Redesigning an antibody against WspC

The target is the chemotaxis protein methyltransferase WspC from Pseudomonas: MFYWLGLLSEVEGSVAQAQGFYRKALYLQPQHSESLAQLAALLAAQGDSAGARRLQDRAARGANKQGNH

The starting antibody Fv, with VH and VL each numbered sequentially, is: VH: QVQLQQSGPRLVRPSQTLSLTCAISGDSVSNSSNVWSWIRQSPSRGLEWLGRTMYASKFFNDYAVSVKSRITVNPDTSRNQFTLQLNSVTPEDTALYYCARTYLDDDTDYYNYFDYWGQGTLVTVSS VL: QSALTQPASVSGSPGQSITISCTGTSSNIGGGHPVNWYQQHPDKAPKVLLYEATKRPSGVSSRFSGSKSGNTASLTISGLQAEDQADYHCSSLTNNGEEVFGGGTKLTVL

Predicted structure:
């Protein structure tokens, strides 16, 4: 549910609130692809390219872990 | 540095409400990077997570299924604290109660370990 | 009983290595949720030793290491020292967002 609240917050223009919702979505579901992508995009837009890269790397590791048992 | 200071009564009678307070210094209960939990420990059941409160646009609470019908966690931004209320207690609720923080750090893969704990409050439920 | 299964006790002599297991189900550890390990000395709150099954926070000795495979995580303490005598707890998150703990393991250093 937090992912959808994050999307709604972005539509309303509340970027900080959207980030908070995506972090909570990831707290509950660490490999949630949509939340990783959206949070990475928000961090990049704010100039935090290192943070965005870490989340993108995390998404890639999650894809590898699903392939590895 | 974050510190969690607990307070509340140490003896509660059966059927009453157990109330404990966790006062926060060094951070804010409304900081959206934090999750604030209550955890208890007893010899027979070990550590049990009871519930959490966390802020985004408002406070959101989650509770363990085992206590969901009896528990409330109340954040208070003006006092920078959060409280546990557990209704209709029985002797089975006798335990050492902790408050604890989880920090949601974007630099790690997961945001779910408890990095700061209160000092613990031993609550006895007895006639 | 506890959602995660740990041995009730383990023992070792100074300098040895010991391993503590933590077994869950597909709804927690086996579902890809993180595993954390806590050390608890008497009359103290737990202190995190490992997170995400294998990672050490700053200040935690490299004598503590972890692994995870399927439904089971393991904590290994190498070079056992007297101060390692404590209770050890594993934890994870469930698919429903609940935090769950193992029953705890008492380590005795002989």
């Amino acid at each position: 549910m937090f992912y959808w609240l994050g999307l709604l917050s972005e539509v309303e223009g509340s970027v900080a609130q959207a980030q908070g919702f995506y972090r909570k979505a990831l707290y509950l579901q660490p490999q949630h692809s949509e939340s990783l992508a959206q949070l990475a995009a928000l961090l990049a837009a704010q100039g935090d390219s290192a943070g965005a890269r870490r989340l993108q790397d995390r998404a890639a590791r999650g894809a590898n872990k699903q392939g590895n048992h | 540095q974050v510190q969690l200071q607990q307070s509340g009564p140490r003896l509660v009678r059966p059927s009453q409400t157990l109330s404990l307070t966790c006062a926060i210094s060094g951070d804010s209960v409304s900081n959206s990077s934090n999750v604030w939990s209550w955890i208890r420990q007893s010899p027979s059941r070990g550590l049990e997570w009871l519930g959490r409160t966390m802020y985004a646009s408002k406070f959101f609470n989650d509770y363990a299924v085992s206590v969901k019908s009896r528990i409330t966690v109340n954040p208070d931004t003006s006092r920078n604290q959060f409280t546990l209320q557990l209704n209709s207690v029985t002797p089975e609720d006798t335990a050492l109660y902790y408050c604890a923080r989880t920090y949601l750090d974007d630099d790690t893969d997961y945001y779910n370990y408890f990095d700061y704990w209160g000092q613990g409050t031993l609550v006895t439920v007895s006639s | 009983q506890s959602a995660l299964t740990q041995p009730a006790s383990v023992s070792g002599s100074p300098g040895q290595s010991i391993t503590i297991s933590c077994t869950g189900t597909s709804s927690n550890i086996g579902g890809g949720h993180p595993v954390n390990w806590y050390q608890q000395h008497p009359d103290k709150a737990p202190k995190v030793l490992l997170y995400e099954a294998t990672k050490r926070p700053s200040g935690v000795s490299s004598r503590f290491s972890g692994s995870k495979s399927g439904n089971t995580a393991s904590l290994t303490i190498s070079g056992l020292q007297a101060e390692d005598q404590a209770d050890y707890h594993c934890s994870s998150l469930t698919n429903n967002g609940e935090e769950v703990f193992g029953g705890g393991t008492k380590l005795t250093v002989l």

Every structure here, and every verdict on whether a swap helps, hurts or preserves binding, is computed rather than measured.

What does VH M54A do to the starting design, our first reference? Met54, in CDR-H2, rests against the target's Phe2, Lys24 and Tyr27.

Result: Predicted affinity is far lower, and no reliable pose emerges. Alanine is probably too short to engage these neighbours and offers nothing in exchange.

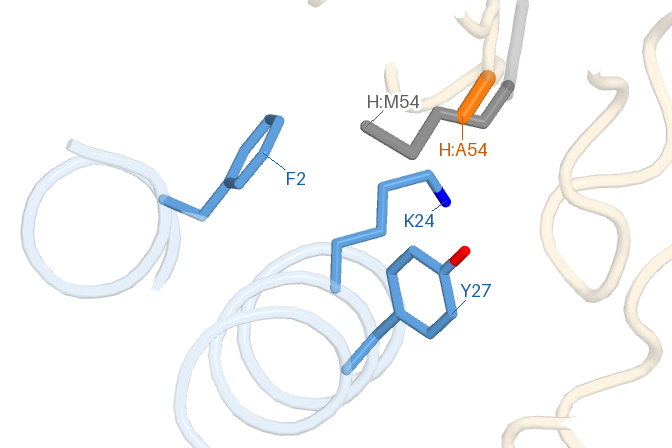
VH M54A, with the old side chain gray, the new one orange, and target Phe2, Lys24 and Tyr27 blue. These views use one predicted model apiece and draw its polar contacts as dashes; the text follows the consensus of the predictions, so the two can differ.

How does VH A56I fare in the same loop? Ala56 touches the target's Phe21 and Lys24.

Result: Predicted affinity is about the same, so the reference stays. Isoleucine also reaches target Phe2 and Gly20, but the extra contact brings no evident benefit.

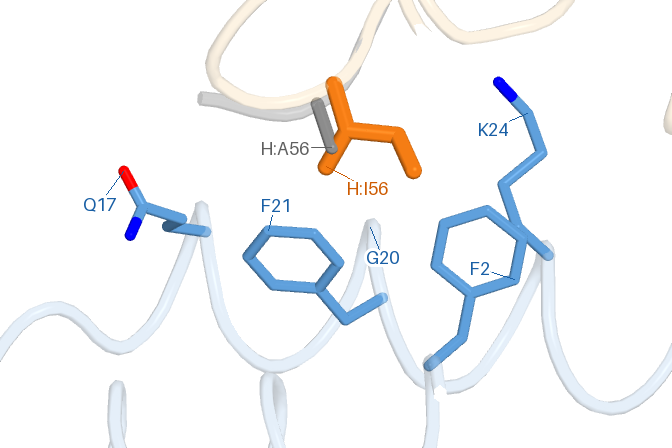
VH A56I with target Phe2, Gly20, Phe21 and Lys24.

What if VH A56I comes with VH T108V and Y110L in CDR-H3? Thr108 has no steady partner, and Tyr110 only grazes target Pro30.

Result: The trio scores level with the reference and is set aside. Ile56 repeats its contacts, Val108 meets target Leu55, and VH Val35 picks up target Lys24, while Leu110 finds no lasting contact.

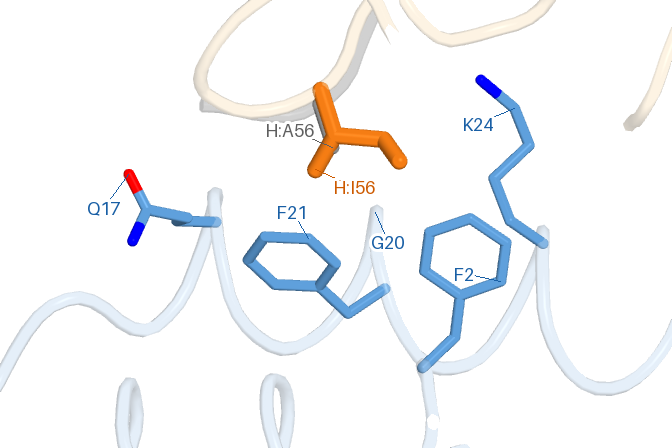
The VH A56I swap of this trial, beside target Phe2, Gly20, Phe21 and Lys24.

How does VH M54F compare, putting a ring where methionine meets target Phe2, Lys24 and Tyr27?

Result: It is expected to be a weaker binder and cannot be placed confidently. A rigid, bulky ring may fit poorly where methionine can bend.

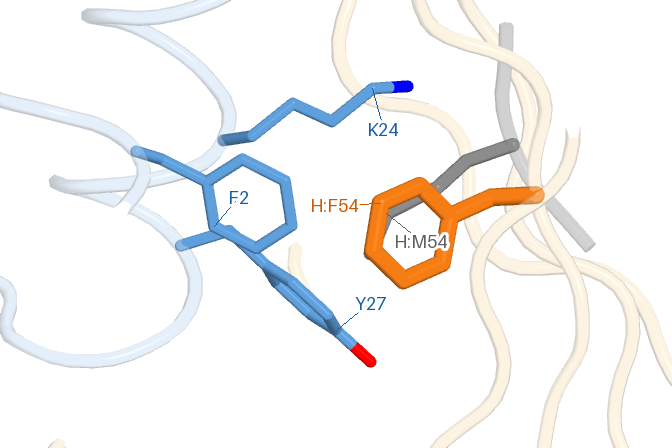
VH M54F with target Phe2, Lys24 and Tyr27.

What does adding a hydroxyl through VH F60Y do? Phe60, in CDR-H2, lies against the target's hydrophobic Phe2, Leu5 and Phe21.

Result: Predicted binding is essentially unchanged, and Phe60 stays. Tyrosine keeps the same partners, suggesting that the shared ring does the work.

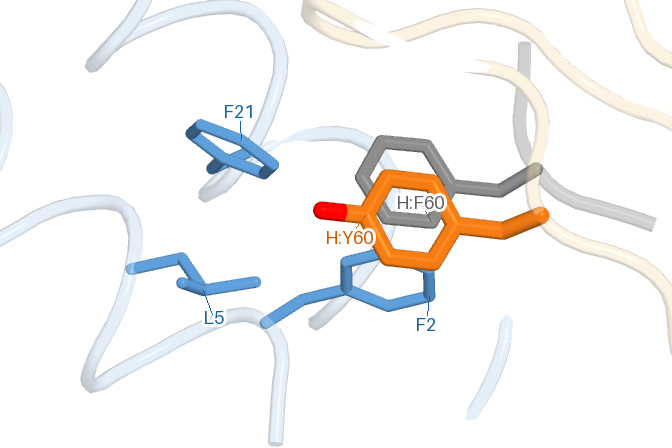
VH F60Y with target Phe2, Leu5 and Phe21.

What happens with VH R52A? Arg52, in CDR-H2, leans on target Tyr27 and hydrogen-bonds to it.

Result: The swap is predicted to diminish binding sharply, leaving no dependable pose. Alanine has neither arginine's reach nor its polar tip, so it probably gives up that hold on Tyr27.

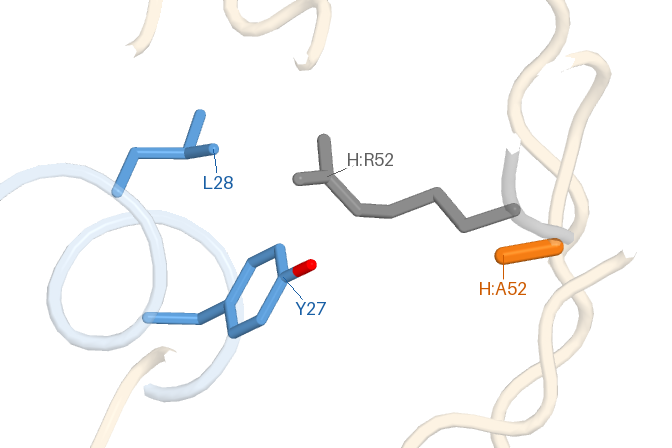
VH R52A with target Tyr27 and Leu28.

How does VL G97T play out in CDR-L3? Gly97 only brushes target Leu28.

Result: Predicted affinity holds steady, and the swap is not kept. Threonine settles against Leu28, but VL Glu99 loses its hydrogen bond to target Tyr27, so gain and loss may cancel.

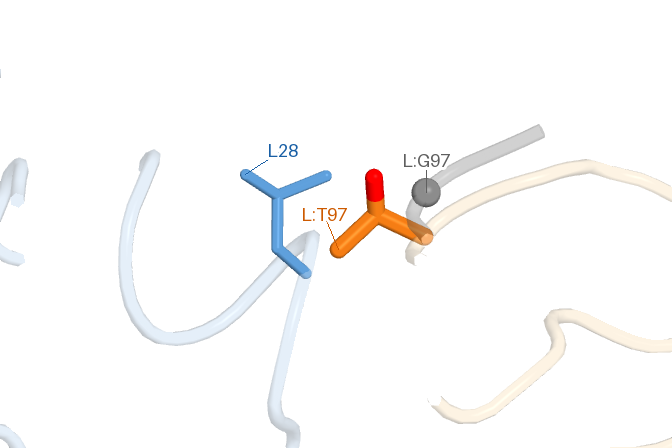
VL G97T with target Leu28.

What do VH S30T, A56R and T108G do together? Ser30 in CDR-H1 and Thr108 have no steady partners, while Ala56 touches target Phe21 and Lys24.

Result: The design scores below the reference, with no trustworthy pose. Arg56 could be repelled by Lys24, or glycine could loosen CDR-H3, but the trial cannot separate the swaps.

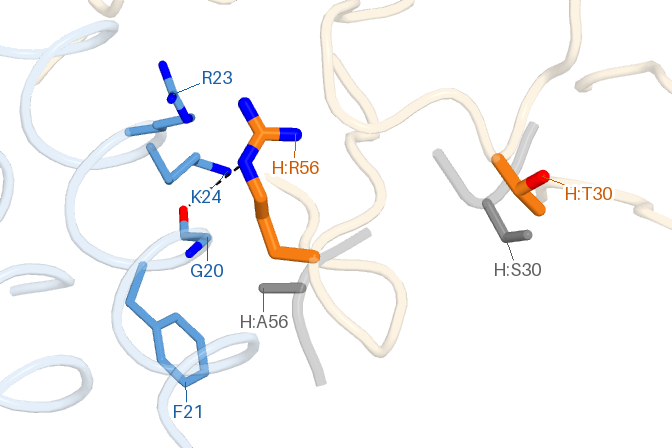
VH A56R and S30T with target Gly20, Phe21, Arg23 and Lys24.

What about VH S33R and A56I with VL E99W? Ser33, in CDR-H1, makes no lasting contact, Ala56 touches target Phe21 and Lys24, and Glu99, in CDR-L3, hydrogen-bonds to target Tyr27.

Result: Predicted affinity is higher, and all three swaps enter the new reference. Trp99 keeps the hydrogen bond, Ile56 adds target Gly20, and Arg33 lies against target Arg23 despite their like charges. Elsewhere, VH Val35 meets target Lys24, VH Tyr110 meets Arg23, and VH Asp106 gains a backbone hydrogen bond with target Arg54. Since A56I was neutral alone, the gain probably needs at least one of the other swaps.

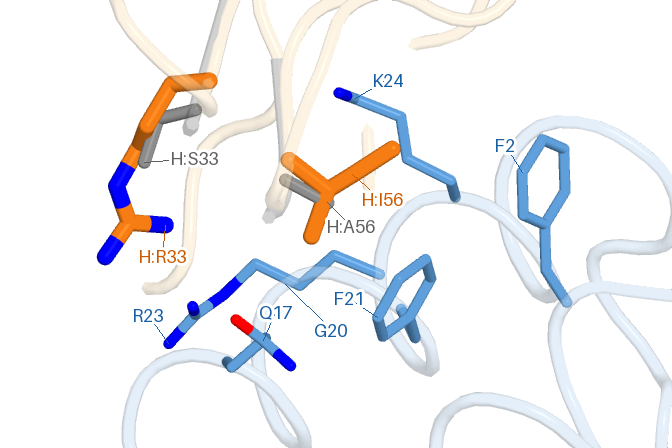
VH A56I and S33R with target Gly20, Phe21, Arg23 and Lys24.

What is the effect of VL L93V? Leu93, in CDR-L3, sits against target Leu28.

Result: This is expected to be a weaker binder than the new reference. Valine hardly reaches Leu28, so the shorter side chain likely sacrifices useful hydrophobic contact.

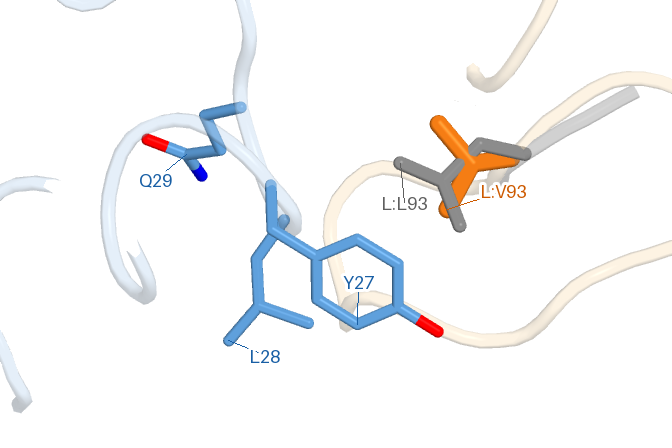
VL L93V with target Tyr27, Leu28 and Gln29.

How do VH R33Y, M54D and Y110A fare together? In the reference, Arg33 touches target Arg23, and Met54 touches target Phe2 and Lys24. Tyr110 now hydrogen-bonds to Arg23 and nestles against it and target Leu39, Leu55 and Arg58.

Result: Predicted affinity is lower. The pose shifts, and none of the new residues holds a steady contact. Target Lys24 gains a salt bridge with VH Asp62 but loses VH Val35 and its backbone hydrogen bonds with VH Ser32 and Tyr55. Removing the well-connected Tyr110 ring is a plausible cause, though it is not isolated here.

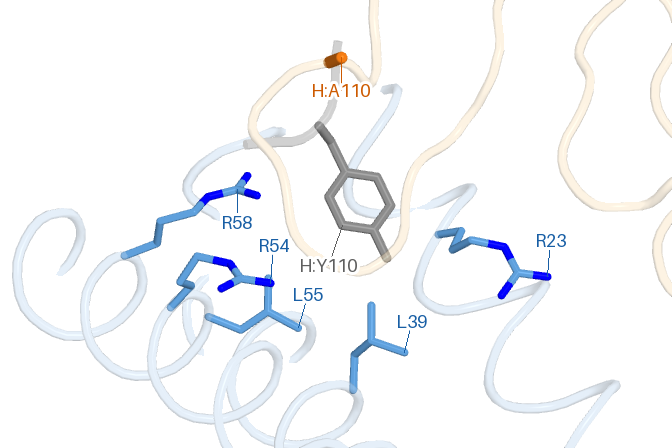
VH Y110A with target Arg23, Leu39, Leu55 and Arg58.

What follows from VH R52M, L104F and Y110D? Arg52 rests on target Tyr27, and Leu104, in CDR-H3, touches target Arg23, Lys24 and Tyr27. Tyr110 contacts target Arg23, Leu39, Leu55 and Arg58.

Result: The design scores far below the reference and has no reliable pose. Disturbing several contacts around Tyr27 and Arg23 at once is the likely problem, but each swap's share is unknown.

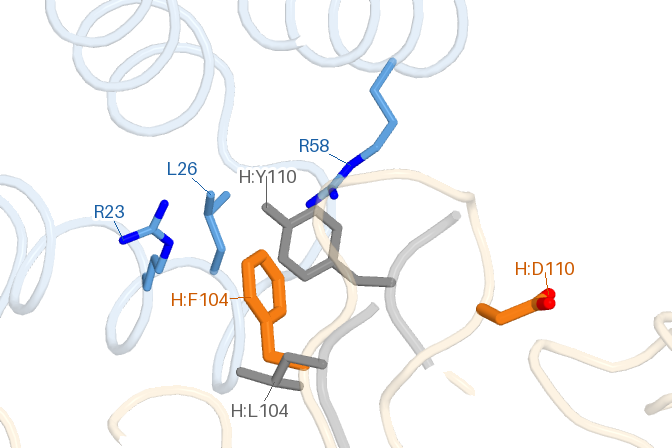
VH Y110D and L104F, with the old binder laid onto the new pose, beside target Arg23, Leu26 and Arg58.

What does VH N34Y do in CDR-H1? Asn34 makes only glancing contact with target Lys24.

Result: The swap is predicted to diminish binding. Tyrosine finds no steady partner, while VH Thr102 loses target Tyr27 and VH Tyr110 no longer nestles against target Arg23 and Leu39. The larger ring may act indirectly by nudging CDR-H3.

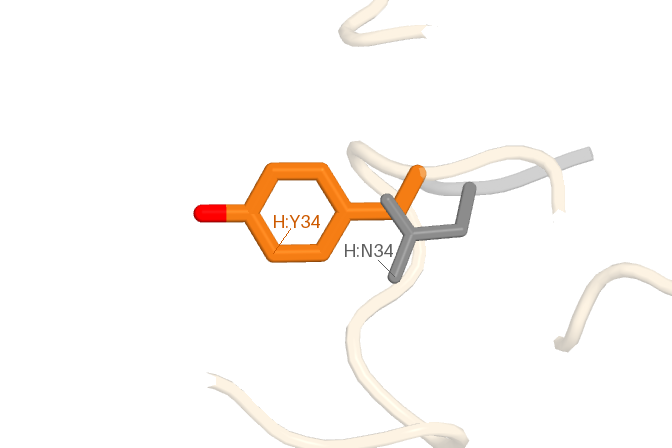
VH N34Y, with no target residue near enough to draw.

How does VL G97K compare with the reference, where Gly97 still just skims target Leu28?

Result: It is predicted to boost binding and becomes the reference. Lysine lies against Leu28, probably using the hydrocarbon part of its long side chain. Threonine also reached Leu28 but cost a hydrogen bond, and no such loss appears here. The two were tried in different references, however, so the comparison is imperfect.

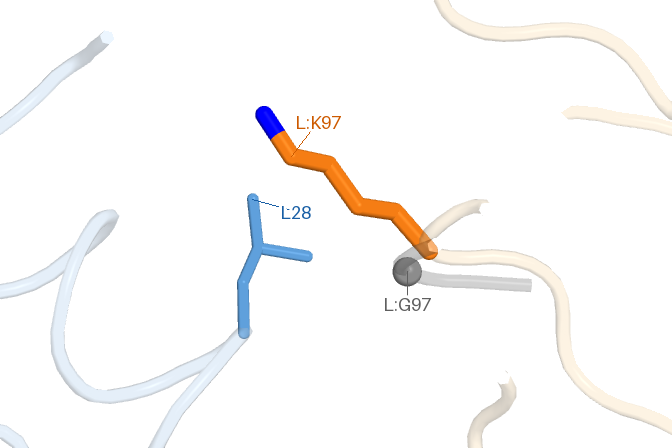
VL G97K with target Leu28.

What happens when VH D106Y, VH D109Q and VL E52Q replace three acidic residues? In CDR-H3, Asp106 has a salt bridge with target Arg23 and a backbone hydrogen bond with target Arg54, while Asp109 touches target Arg58 and pairs with target Arg61. Glu52, in CDR-L2, grazes target Pro30 and Arg58.

Result: Predicted affinity is much lower. Tyr106 rests against target Arg23 and Leu43, Gln109 only brushes Arg58, and Gln52 has no steady contact. VH Ser57 also loses target Phe21, and VH Asp107 its backbone hydrogen bond with Arg54. The missing salt bridges are a likely cause on this arginine-rich surface, though no one swap can be blamed.

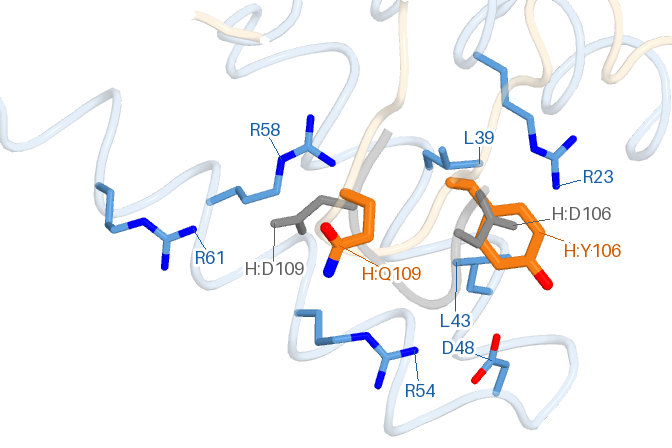
VH D106Y and D109Q with target Arg23, Leu43, Arg54, Arg58 and Arg61.

What does VH R33Y do alone? Arg33 sits close to target Arg23, another positive charge.

Result: It scores about even with the reference, so Arg33 stays. Tyrosine lies against Arg23 and hydrogen-bonds to it. That looks more favorable, and the contacts do not explain why no gain follows.

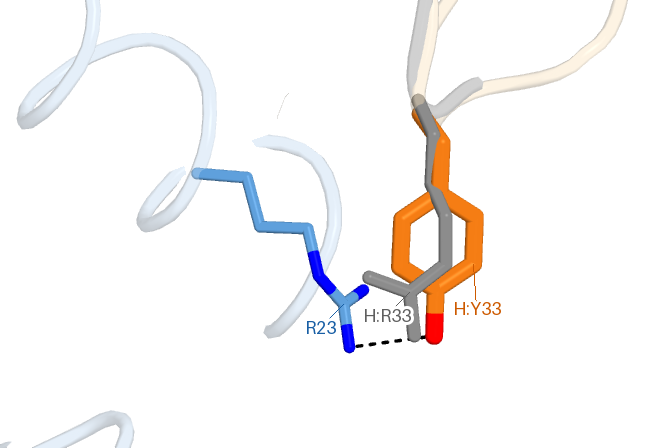
VH R33Y with target Arg23.

What does VH M54D do alone? Met54 touches target Phe2 and Lys24.

Result: The design is expected to be a stronger binder and becomes the reference. Asp54 gives up Phe2 but forms a salt bridge with Lys24, as does the framework residue VH Asp62. Lys24 loses VH Val35 and its backbone hydrogen bonds with VH Ser32 and Tyr55, and now lies near the positive VH Arg52. Charge pairing, which alanine and phenylalanine could not offer, seems to outweigh these costs. This also points to Y110A in the earlier trio with R33Y and M54D, although that design lacked VL G97K.

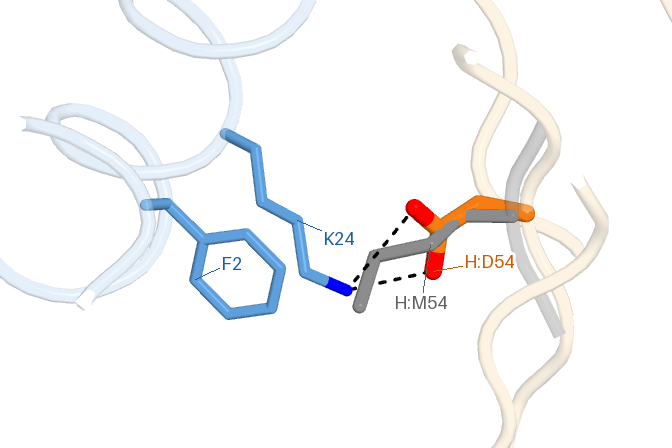
VH M54D with target Phe2 and Lys24.

The best design overall carries VH S33R, M54D and A56I with VL G97K and E99W, and its predicted affinity is far higher than the starting design's. Its sequence is: VH: QVQLQQSGPRLVRPSQTLSLTCAISGDSVSNSRNVWSWIRQSPSRGLEWLGRTDYISKFFNDYAVSVKSRITVNPDTSRNQFTLQLNSVTPEDTALYYCARTYLDDDTDYYNYFDYWGQGTLVTVSS VL: QSALTQPASVSGSPGQSITISCTGTSSNIGGGHPVNWYQQHPDKAPKVLLYEATKRPSGVSSRFSGSKSGNTASLTISGLQAEDQADYHCSSLTNNKEWVFGGGTKLTVL

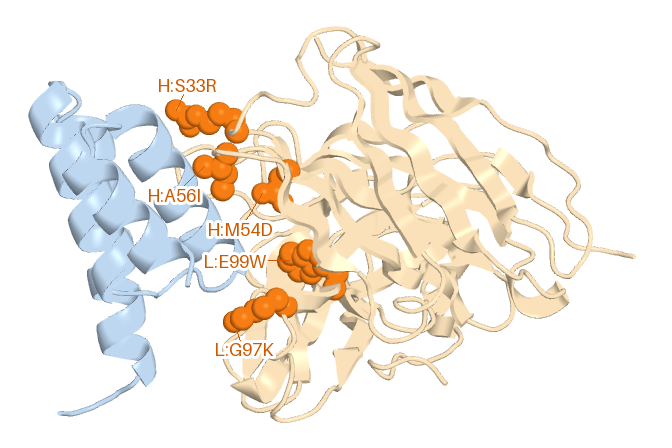
The whole final complex, with the target pale blue, the binder pale orange and the side chains that differ from the start as orange spheres.

The predictions favor a binder that meets this target's positive charges with acidic side chains. In the confidently modelled final interface, VH Asp54 and Asp62 pair with target Lys24, VH Asp106 with target Arg23, and VH Asp109 with target Arg61.

They also favor close cover of target Tyr27 and Leu28. Tyr27 is held by the long VH Arg52, hydrophobic VH Val35 and Leu104, and a hydrogen bond from VL Trp99. Leu28 suits side chains with reach: VL Leu93, and VL Lys97, which also hydrogen-bonds to its backbone in the final model. Near target Phe21 there is more freedom, with phenylalanine or tyrosine tolerated at VH 60, and alanine or isoleucine at VH 56.

The predictions argue against alanine at VH 52, alanine or phenylalanine at VH 54, tyrosine at VH 34 and a shorter side chain at VL 93. Less certainly, because the evidence comes from combined swaps, they also argue against stripping the acids from CDR-H3 or replacing VH Tyr110 with alanine or aspartate.